Antibody Fv variants against a Bacillales single-stranded DNA-binding protein

A tyrosine sits at the end of a helix in our target, a single-stranded DNA-binding protein from Bacillales. It offers a ring to rest against and a hydroxyl for hydrogen bonding, and both chains of our antibody Fv reach it.

The target sequence: MDCLKLAIQEVENLNPGEMFLVKDLFKGYEWNRLAIGDRRSLGALFLHEVKYGELSGVIEIGIKSSANQQQYKKR

The starting design: VH: QVQLVQSGAEVKKPGASVKVSCKAFGYTFTNSIMHWVRQAPGQGLEWVGWIHVYLGTTRYAQKFQGRVTMTRDTSISTAYMELSRLRSDDTAVYYCARGNIFQGGALDSWGQGTMVTVSS VL: DIQMTQSPSSVSASVGDRVTIACQASQYIDDELNWYQQRPGKAPQLLIYKATSLHSGVPSRFSGSGSGTDFTLTINSLQPEDFATYYCQQPGRKADTFGGGTKLEIK

Computed backbone of the complex, before any changes:
């Protein structure tokens, strides 16, 4: 499963101003199939893309949610 | 144990190319960014670029753009750096270093270095 | 690109001394600064990440402080194995940058 590529592609479907978590880029059943370690790795790889990679300048880093999950915003 | 093992020393003439390998052990290779950093004799560290091991995308320092190519083979957990049109000031030790995605990309494991000597 | 300026370029000290090494970024980098130690003839090793976080296995006599543009590495009670060259580094959107290094020598 090429989850990071799928997440990056799904960003293209977001409208400017939409707030999201990485899990929101997947259908619930797709997300639930991922092992916990794979979810953590995906989150870290996605954050790298927002800071330094393909999503730099496309996605803003928000504050963490009350559940300590990294929030993002589509520009 | 995380370990990065690099290919052996190379001696090249100006105008040639060199390809250095870096084999990774002890972690999930695709959950990383691989950096290449060089050090000329008696000098400081100089960043060459990185490859996103998962995506295969790259970022190169401006001075190497057009001369460096970074690749990886995930089937053998190996990253490569190829530098072309070598000149004497490319003489350096070339390190691979893992960018740890859980530590903000800090370079938490380094290869032993590969000496590349470019002489006429 | 962000320029990283380290000072001093070299320092002489004795075992047991406290040493402070400075690193200044040309632009605001928040806490995104790492410190590395390089012993002669060896590859660099990570000491501190995110300005203040001690990497696993690094002795507690090492500490990092600062944010924004001004950062400090402090070594309390120097040991013989601490005589090495120290580099700061920032990861960047366009390029990573290392400081010029600080060589710590025995007096």
């Amino acid at each position: 499963m090429d989850c990071l590529k799928l997440a990056i592609q799904e960003v293209e479907n977001l409208n400017p101003g939409e707030m999201f978590l990485v899990k929101d880029l997947f259908k619930g059943y797709e997300w639930n199939r991922l092992a916990i370690g794979d979810r953590r790795s995906l989150g870290a790889l996605f954050l790298h893309e927002v800071k330094y990679g393909e999503l730099s300048g496309v996605i803003e880093i928000g504050i963490k949610s009350s559940a300590n999950q990294q929030q993002y915003k589509k520009r | 144990q995380v370990q990065l093992v690099q290919s052996g020393a190379e001696v090249k003439k100006p105008g040639a190319s060199v390809k250095v390998s870096c084999k990774a052990f002890g972690y999930t290779f695709t959950n990383s960014i691989m950096h290449w950093v060089r050090q000329a004799p008696g000098q400081g560290l100089e960043w060459v670029g990185w490859i996103h091991v998962y995506l295969g995308t790259t970022r190169y320092a401006q001075k190497f753009q057009g001369r460096v190519t970074m690749t990886r083979d995930t089937s053998i957990s190996t990253a490569y750096m190829e530098l072309s049109r070598l000149r004497s000031d490319d003489t350096a030790v070339y390190y691979c270093a893992r960018g740890n995605i859980f530590q903000g990309g800090a370079l938490d494991s380094w290869g032993q270095g590969t000496m590349v000597t470019v002489s006429s | 690109d962000i320029q990283m300026t380290q000072s001093p370029s070299s320092v002489s000290a004795s075992v047991g001394d406290r040493v402070t090494i400075a690193c200044q970024a040309s632009q605001y980098i928040d806490d995104e600064l790492n410190w590395y130690q390089q012993r002669p003839g060896k590859a660099p090793q990570l000491l501190i990440y995110k300005a203040t976080s001690l990497h696993s296995g690094v002795p507690s006599r090492f500490s990092g402080s600062g944010s924004g543009t001004d950062f400090t590495l402090t070594i309390n009670s120097l040991q013989p194995e601490d005589f090495a060259t120290y580099y700061c580094q920032q990861p960047g959107r366009k390029a990573d940058t290392f400081g010029g290094g600080t060589k710590l020598e025995i007096k």

All structures and binding effects here come from computation, not measurement. HC and LC mark the binder's heavy and light chains, each numbered sequentially, and residues without a prefix belong to the target. That tyrosine is Y52. The site also includes the helix leading up to it from R40, the loop just after it, and an N-terminal patch around D2 and L4.

1. Before HC I101L goes on the order sheet, does it hurt binding? No, it is predicted to be essentially neutral. In CDR-H3, the isoleucine rests against A44 and L45. Leucine keeps both contacts and also reaches H48, so either branched side chain seems to suit this nonpolar patch. The start remains the running best.

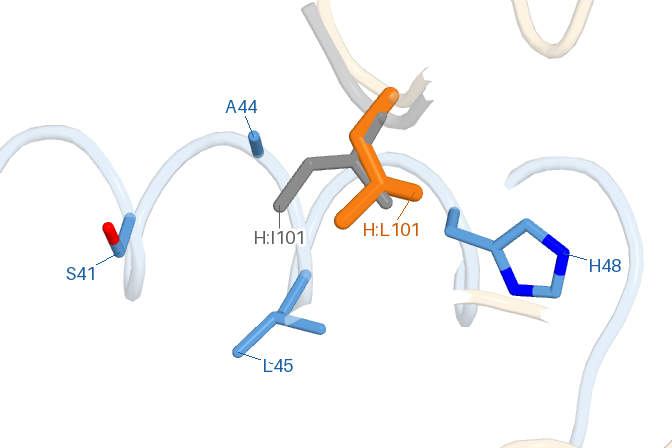
HC I101L is shown near S41, A44, L45 and H48, with the old side chain gray, the new one orange and target residues blue. Here and below, any dashes link polar atoms that lie close in one sampled model; the discussion ignores those that don't recur across predictions.

2. What does LC P91S do to affinity? Predicted affinity decreases. This CDR-L3 proline lies against Y52, and with serine there is no dependable model of the complex. Proline supplies a nonpolar surface and restrains its loop, and losing either could matter. We keep proline.

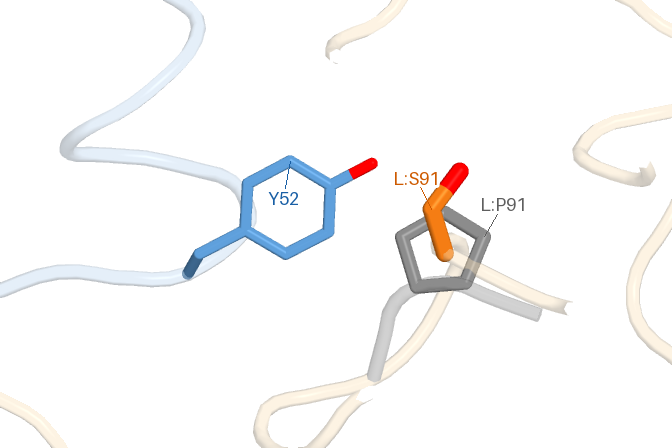
LC P91S is shown beside target Y52.

3. Does HC G105S enhance binding? Yes, modelled binding improves. Glycine at this CDR-H3 position has no lasting contact with the target, whereas serine meets Y52. A small side chain may fill spare room or steady the loop. The mutation joins the running best.

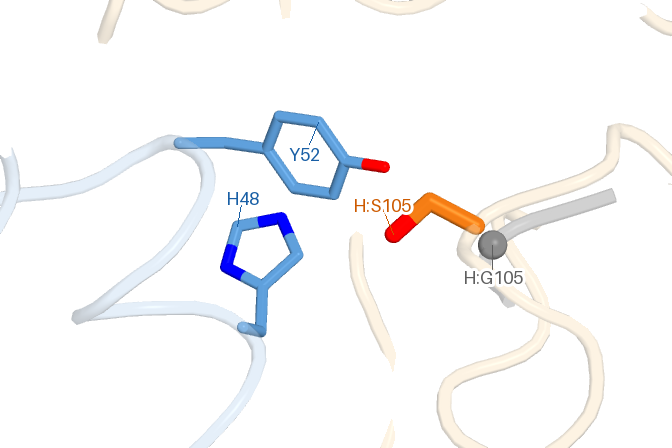
HC G105S is shown with target H48 and Y52.

4. Would HC H52N hurt binding? No, it is predicted to help a great deal. In CDR-H2, histidine and asparagine both hydrogen-bond to E49, and with asparagine HC N31 also settles against S41. The smaller amide may make the same bond while allowing a closer fit. We carry it forward.

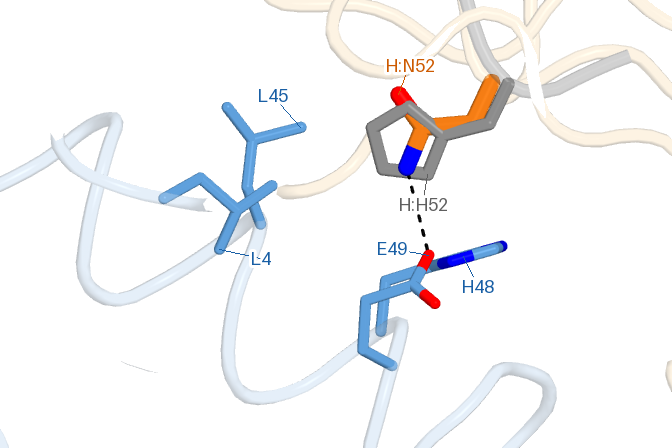
HC H52N is shown among target L4, L45, H48 and E49.

5. How does LC R93W affect affinity? Computed affinity falls. The CDR-L3 arginine touches S56. Tryptophan keeps that contact and adds a hydrogen bond to it, while HC Y54 loses its packing against D2. The added bond apparently cannot make up for what is lost, perhaps including arginine's charge. Arginine stays.

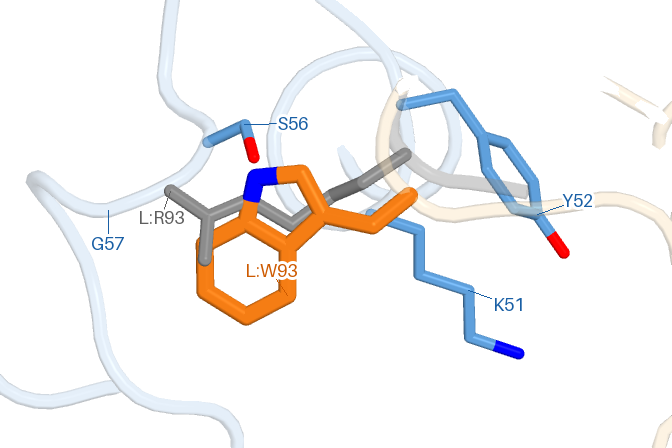
LC R93W is shown with target K51, Y52, S56 and G57.

6. Does LC G92S strengthen binding? No, predicted binding is about the same. Glycine at this CDR-L3 position only grazes Y52, and serine does likewise. Its hydroxyl seems to find no useful partner on the target, and the running best keeps glycine.

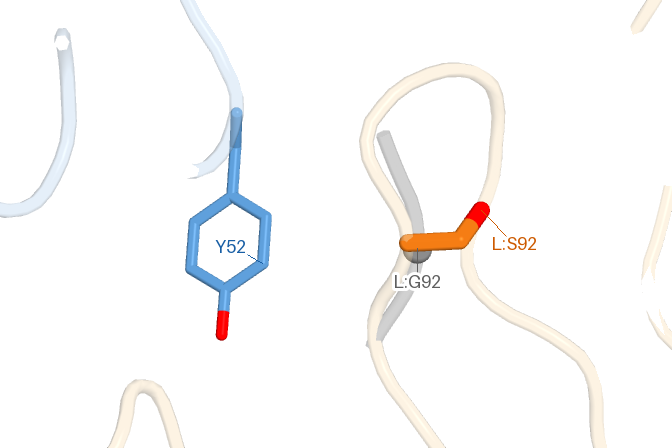
LC G92S is shown beside target Y52.

7. Before we order HC W50Y, does it cost us binding? No, the prediction is essentially neutral. The CDR-H2 tryptophan covers H48, Y52 and G53. Tyrosine retains H48 and hydrogen-bonds to the Y52 backbone, while HC R59 gains a bond to the G53 backbone. New polar contacts may offset the smaller ring surface. We stay with tryptophan.

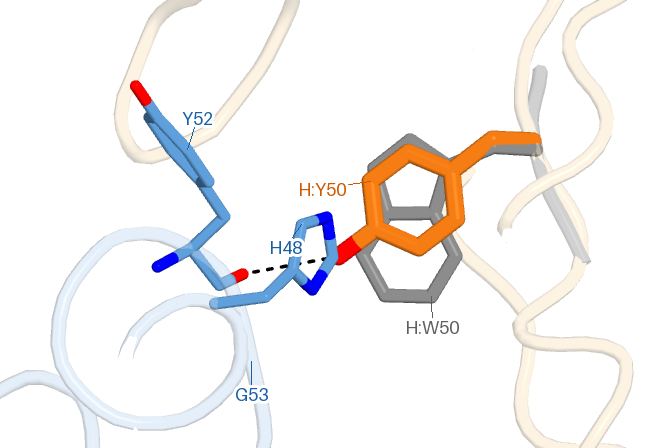
HC W50Y is shown with target H48, Y52 and G53.

8. What is the effect of HC I101L now that HC S105 and HC N52 are in place? Again, predicted affinity shows no discernible change. Leucine adds H48 to the A44 and L45 contacts, but S41 loses its hydrogen bond with HC N31 and its contact with HC F102. Gains and losses may cancel, and isoleucine remains.

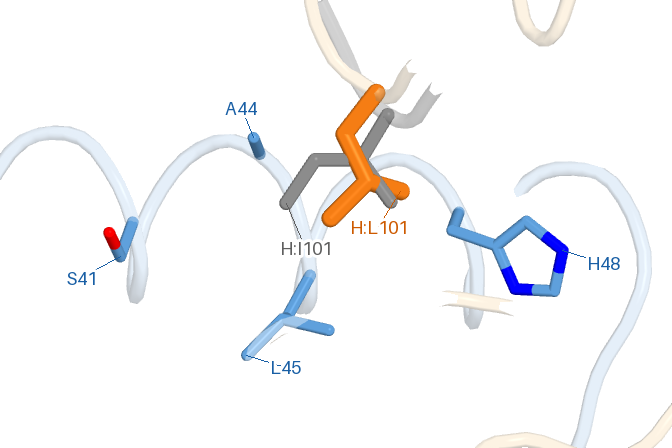
HC I101L is shown with target S41, A44, L45 and H48.

9. Does LC R93E enhance binding? No, it reduces modelled binding. Like tryptophan, glutamate keeps the S56 contact and adds a hydrogen bond, so the contacts do not explain the decline. Both replacements remove a positive charge, which hints that this CDR-L3 position benefits from one. We keep arginine.

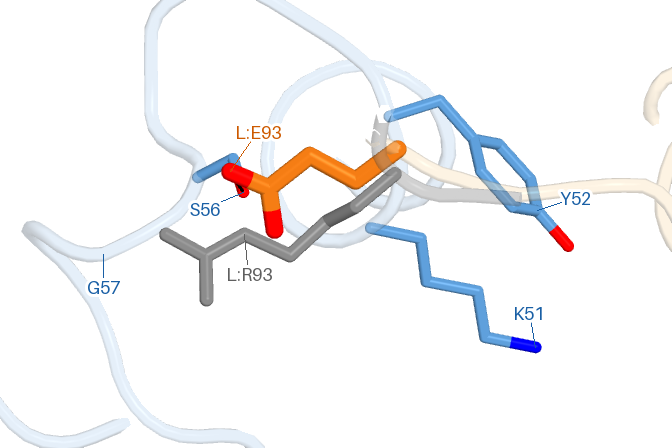
LC R93E is shown near target K51, Y52, S56 and G57.

10. Is HC I101M going to hurt binding? Yes, binding is expected to suffer. Methionine keeps A44 but leaves L45 for L47, H48 and Y52. HC S105 gains a hydrogen bond to Y52, and S41 loses the same contacts as in step 8. Leucine tolerates those losses, so the likelier cost is leaving L45 or having to order a more flexible chain. Isoleucine stays.

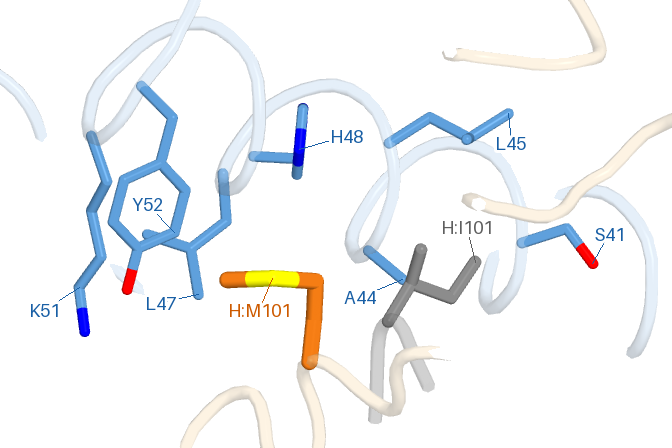
HC I101M is shown with target residues including A44, L45, L47, H48 and Y52.

11. What happens to affinity with HC I33N? Predicted affinity drops sharply. The CDR-H1 isoleucine leans on H48, while the asparagine variant cannot be placed reliably on the target. A short side chain with its polar amide close to the backbone may be unable to supply that packing. The running best is unchanged.

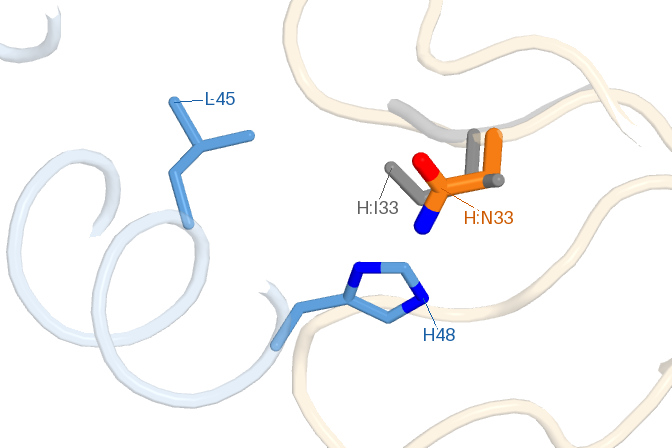
HC I33N is shown with target L45 and H48.

12. Does HC L55E improve binding? No, computed binding is far weaker. This CDR-H2 leucine nestles against L4, K5 and E49, and no trustworthy arrangement emerges for glutamate. Although K5 might offer a partner, a carboxylate here would probably face both nonpolar L4 and the like charge of E49. We keep leucine.

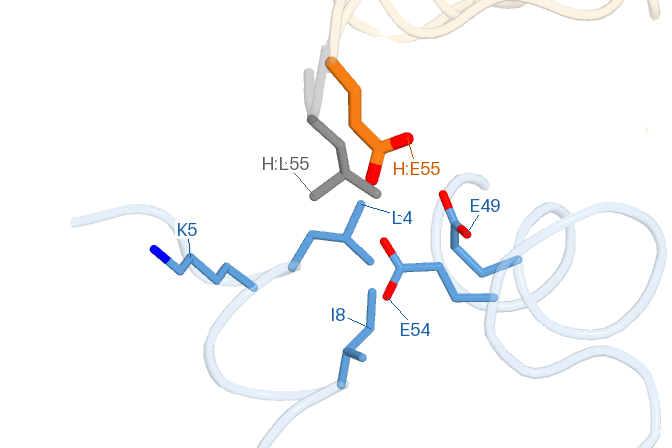
HC L55E is shown among target L4, K5, I8, E49 and E54.

13. Before HC T57V goes on the order sheet, does it hurt binding? Yes, predicted binding suffers. The CDR-H2 threonine only brushes E54, whereas valine presses against it. Replacing a hydroxyl with a methyl group beside a carboxylate may shield the charge from water without giving it a partner. Threonine stays.

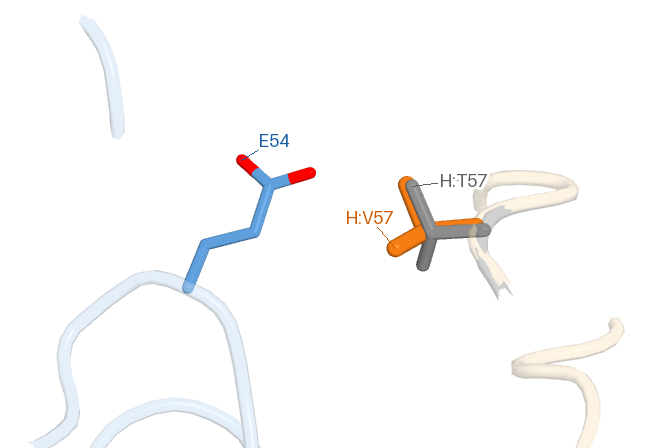
HC T57V is shown beside target E54.

14. How does affinity respond to HC S105R? It is predicted to decrease. In the running best, this CDR-H3 serine now only skims H48 and Y52. Arginine lies against both and hydrogen-bonds to H48, but HC W50 loses contact with G53. Since serine outperforms both glycine and arginine, the space seems suited to a small side chain. We retain serine.

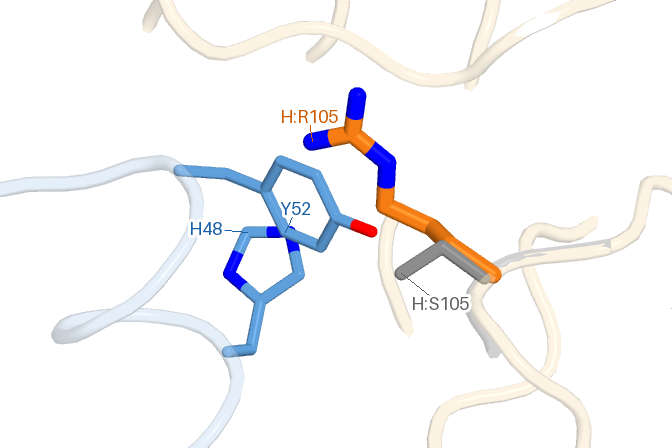
HC S105R is shown with target H48 and Y52.

15. Does HC I33Q enhance binding? No, modelled binding is essentially unaltered. Glutamine preserves the CDR-H1 contact with H48, although HC N31 loses packing against S41, as does HC W50 against G53. Glutamine is just one methylene longer than the asparagine of step 11, so reach may matter more here than polarity. Isoleucine remains.

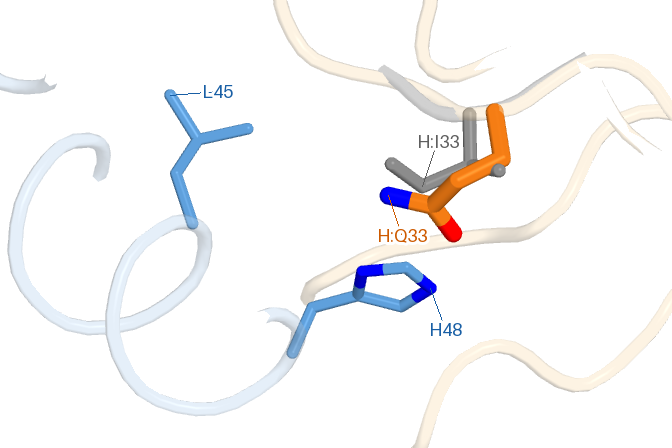
HC I33Q is shown near target L45 and H48.

16. Would HC Y54R hurt binding? No, it is actually predicted to help. The CDR-H2 tyrosine lies across D2, L4 and L45, hydrogen-bonding to D2 and the C3 backbone. Arginine gives up the C3 bond, keeps all three packing contacts and forms a salt bridge with D2. Its hydrocarbon stem probably stands in for the ring while its tip pairs with the acid. It joins the running best.

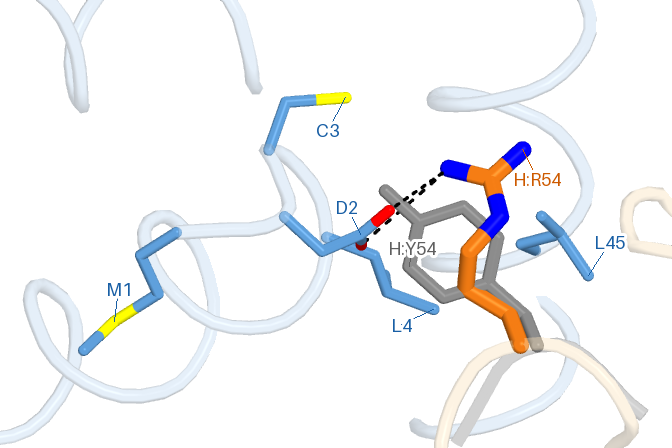
HC Y54R is shown with target M1, D2, C3, L4 and L45.

17. What does HC N52Y do to affinity? Computed affinity falls steeply. Asparagine hydrogen-bonds to E49, while the tyrosine complex is too uncertain for us to read its contacts. Across asparagine, histidine and tyrosine, predictions worsen as size grows, suggesting that this part of CDR-H2 has little room. Asparagine stays.

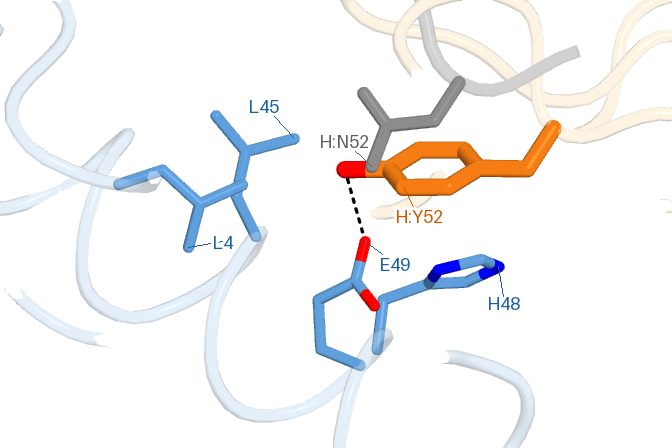
HC N52Y is shown among target L4, L45, H48 and E49.

18. Does HC L55I strengthen binding? No, predicted binding is about the same. Isoleucine keeps the CDR-H2 contacts with L4 and K5 but lets go of E49. Set beside the glutamate result, this suggests that nonpolar packing on the N-terminal patch is what counts. We keep leucine.

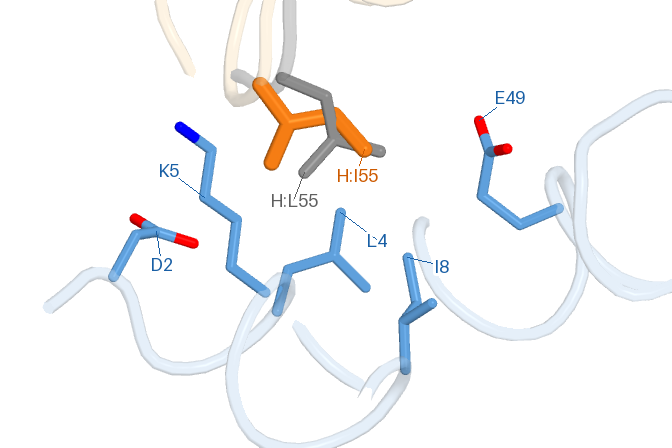
HC L55I is shown with target D2, L4, K5, I8 and E49.

The best design overall carries HC H52N, HC Y54R and HC G105S. It is predicted to bind far better than the start, and its interface is modelled with confidence.

Its sequence: VH: QVQLVQSGAEVKKPGASVKVSCKAFGYTFTNSIMHWVRQAPGQGLEWVGWINVRLGTTRYAQKFQGRVTMTRDTSISTAYMELSRLRSDDTAVYYCARGNIFQGSALDSWGQGTMVTVSS VL: DIQMTQSPSSVSASVGDRVTIACQASQYIDDELNWYQQRPGKAPQLLIYKATSLHSGVPSRFSGSGSGTDFTLTINSLQPEDFATYYCQQPGRKADTFGGGTKLEIK

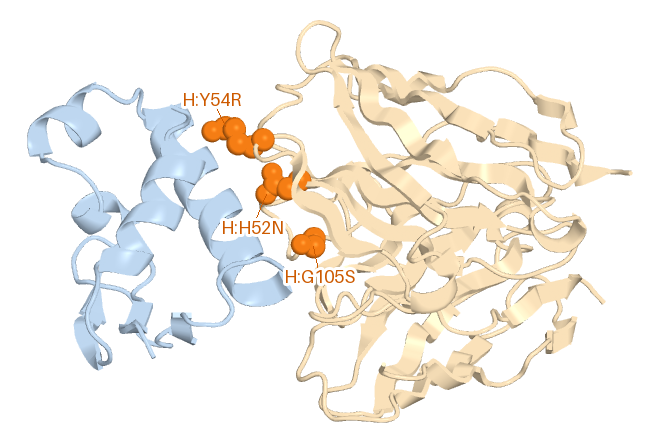
The whole final complex is shown with the target pale blue, the binder pale orange and the side chains that differ from the start as orange spheres.

So what does this target want from a binder? In CDR-H2, the predictions favor a compact hydrogen-bond donor at HC 52 facing E49, an arginine at HC 54 that pairs with D2 while covering L4 and L45, and a branched nonpolar residue at HC 55. Tryptophan or tyrosine serves at HC 50.

Along the helix, they favor enough reach at HC 33 to meet H48, isoleucine or leucine at HC 101 over A44 and L45, and a small serine at HC 105. Near Y52, they favor keeping LC P91 and LC R93, with that arginine bonding to the backbone of V50 and K51 in the final model.

They weigh most heavily against a bulky ring at HC 52, an acid at HC 55 and a short amide at HC 33. They also disfavor methionine at HC 101, arginine at HC 105 and valine at HC 57, even though each touches more of the target. An added contact seems to pay only when its size and chemistry suit the spot.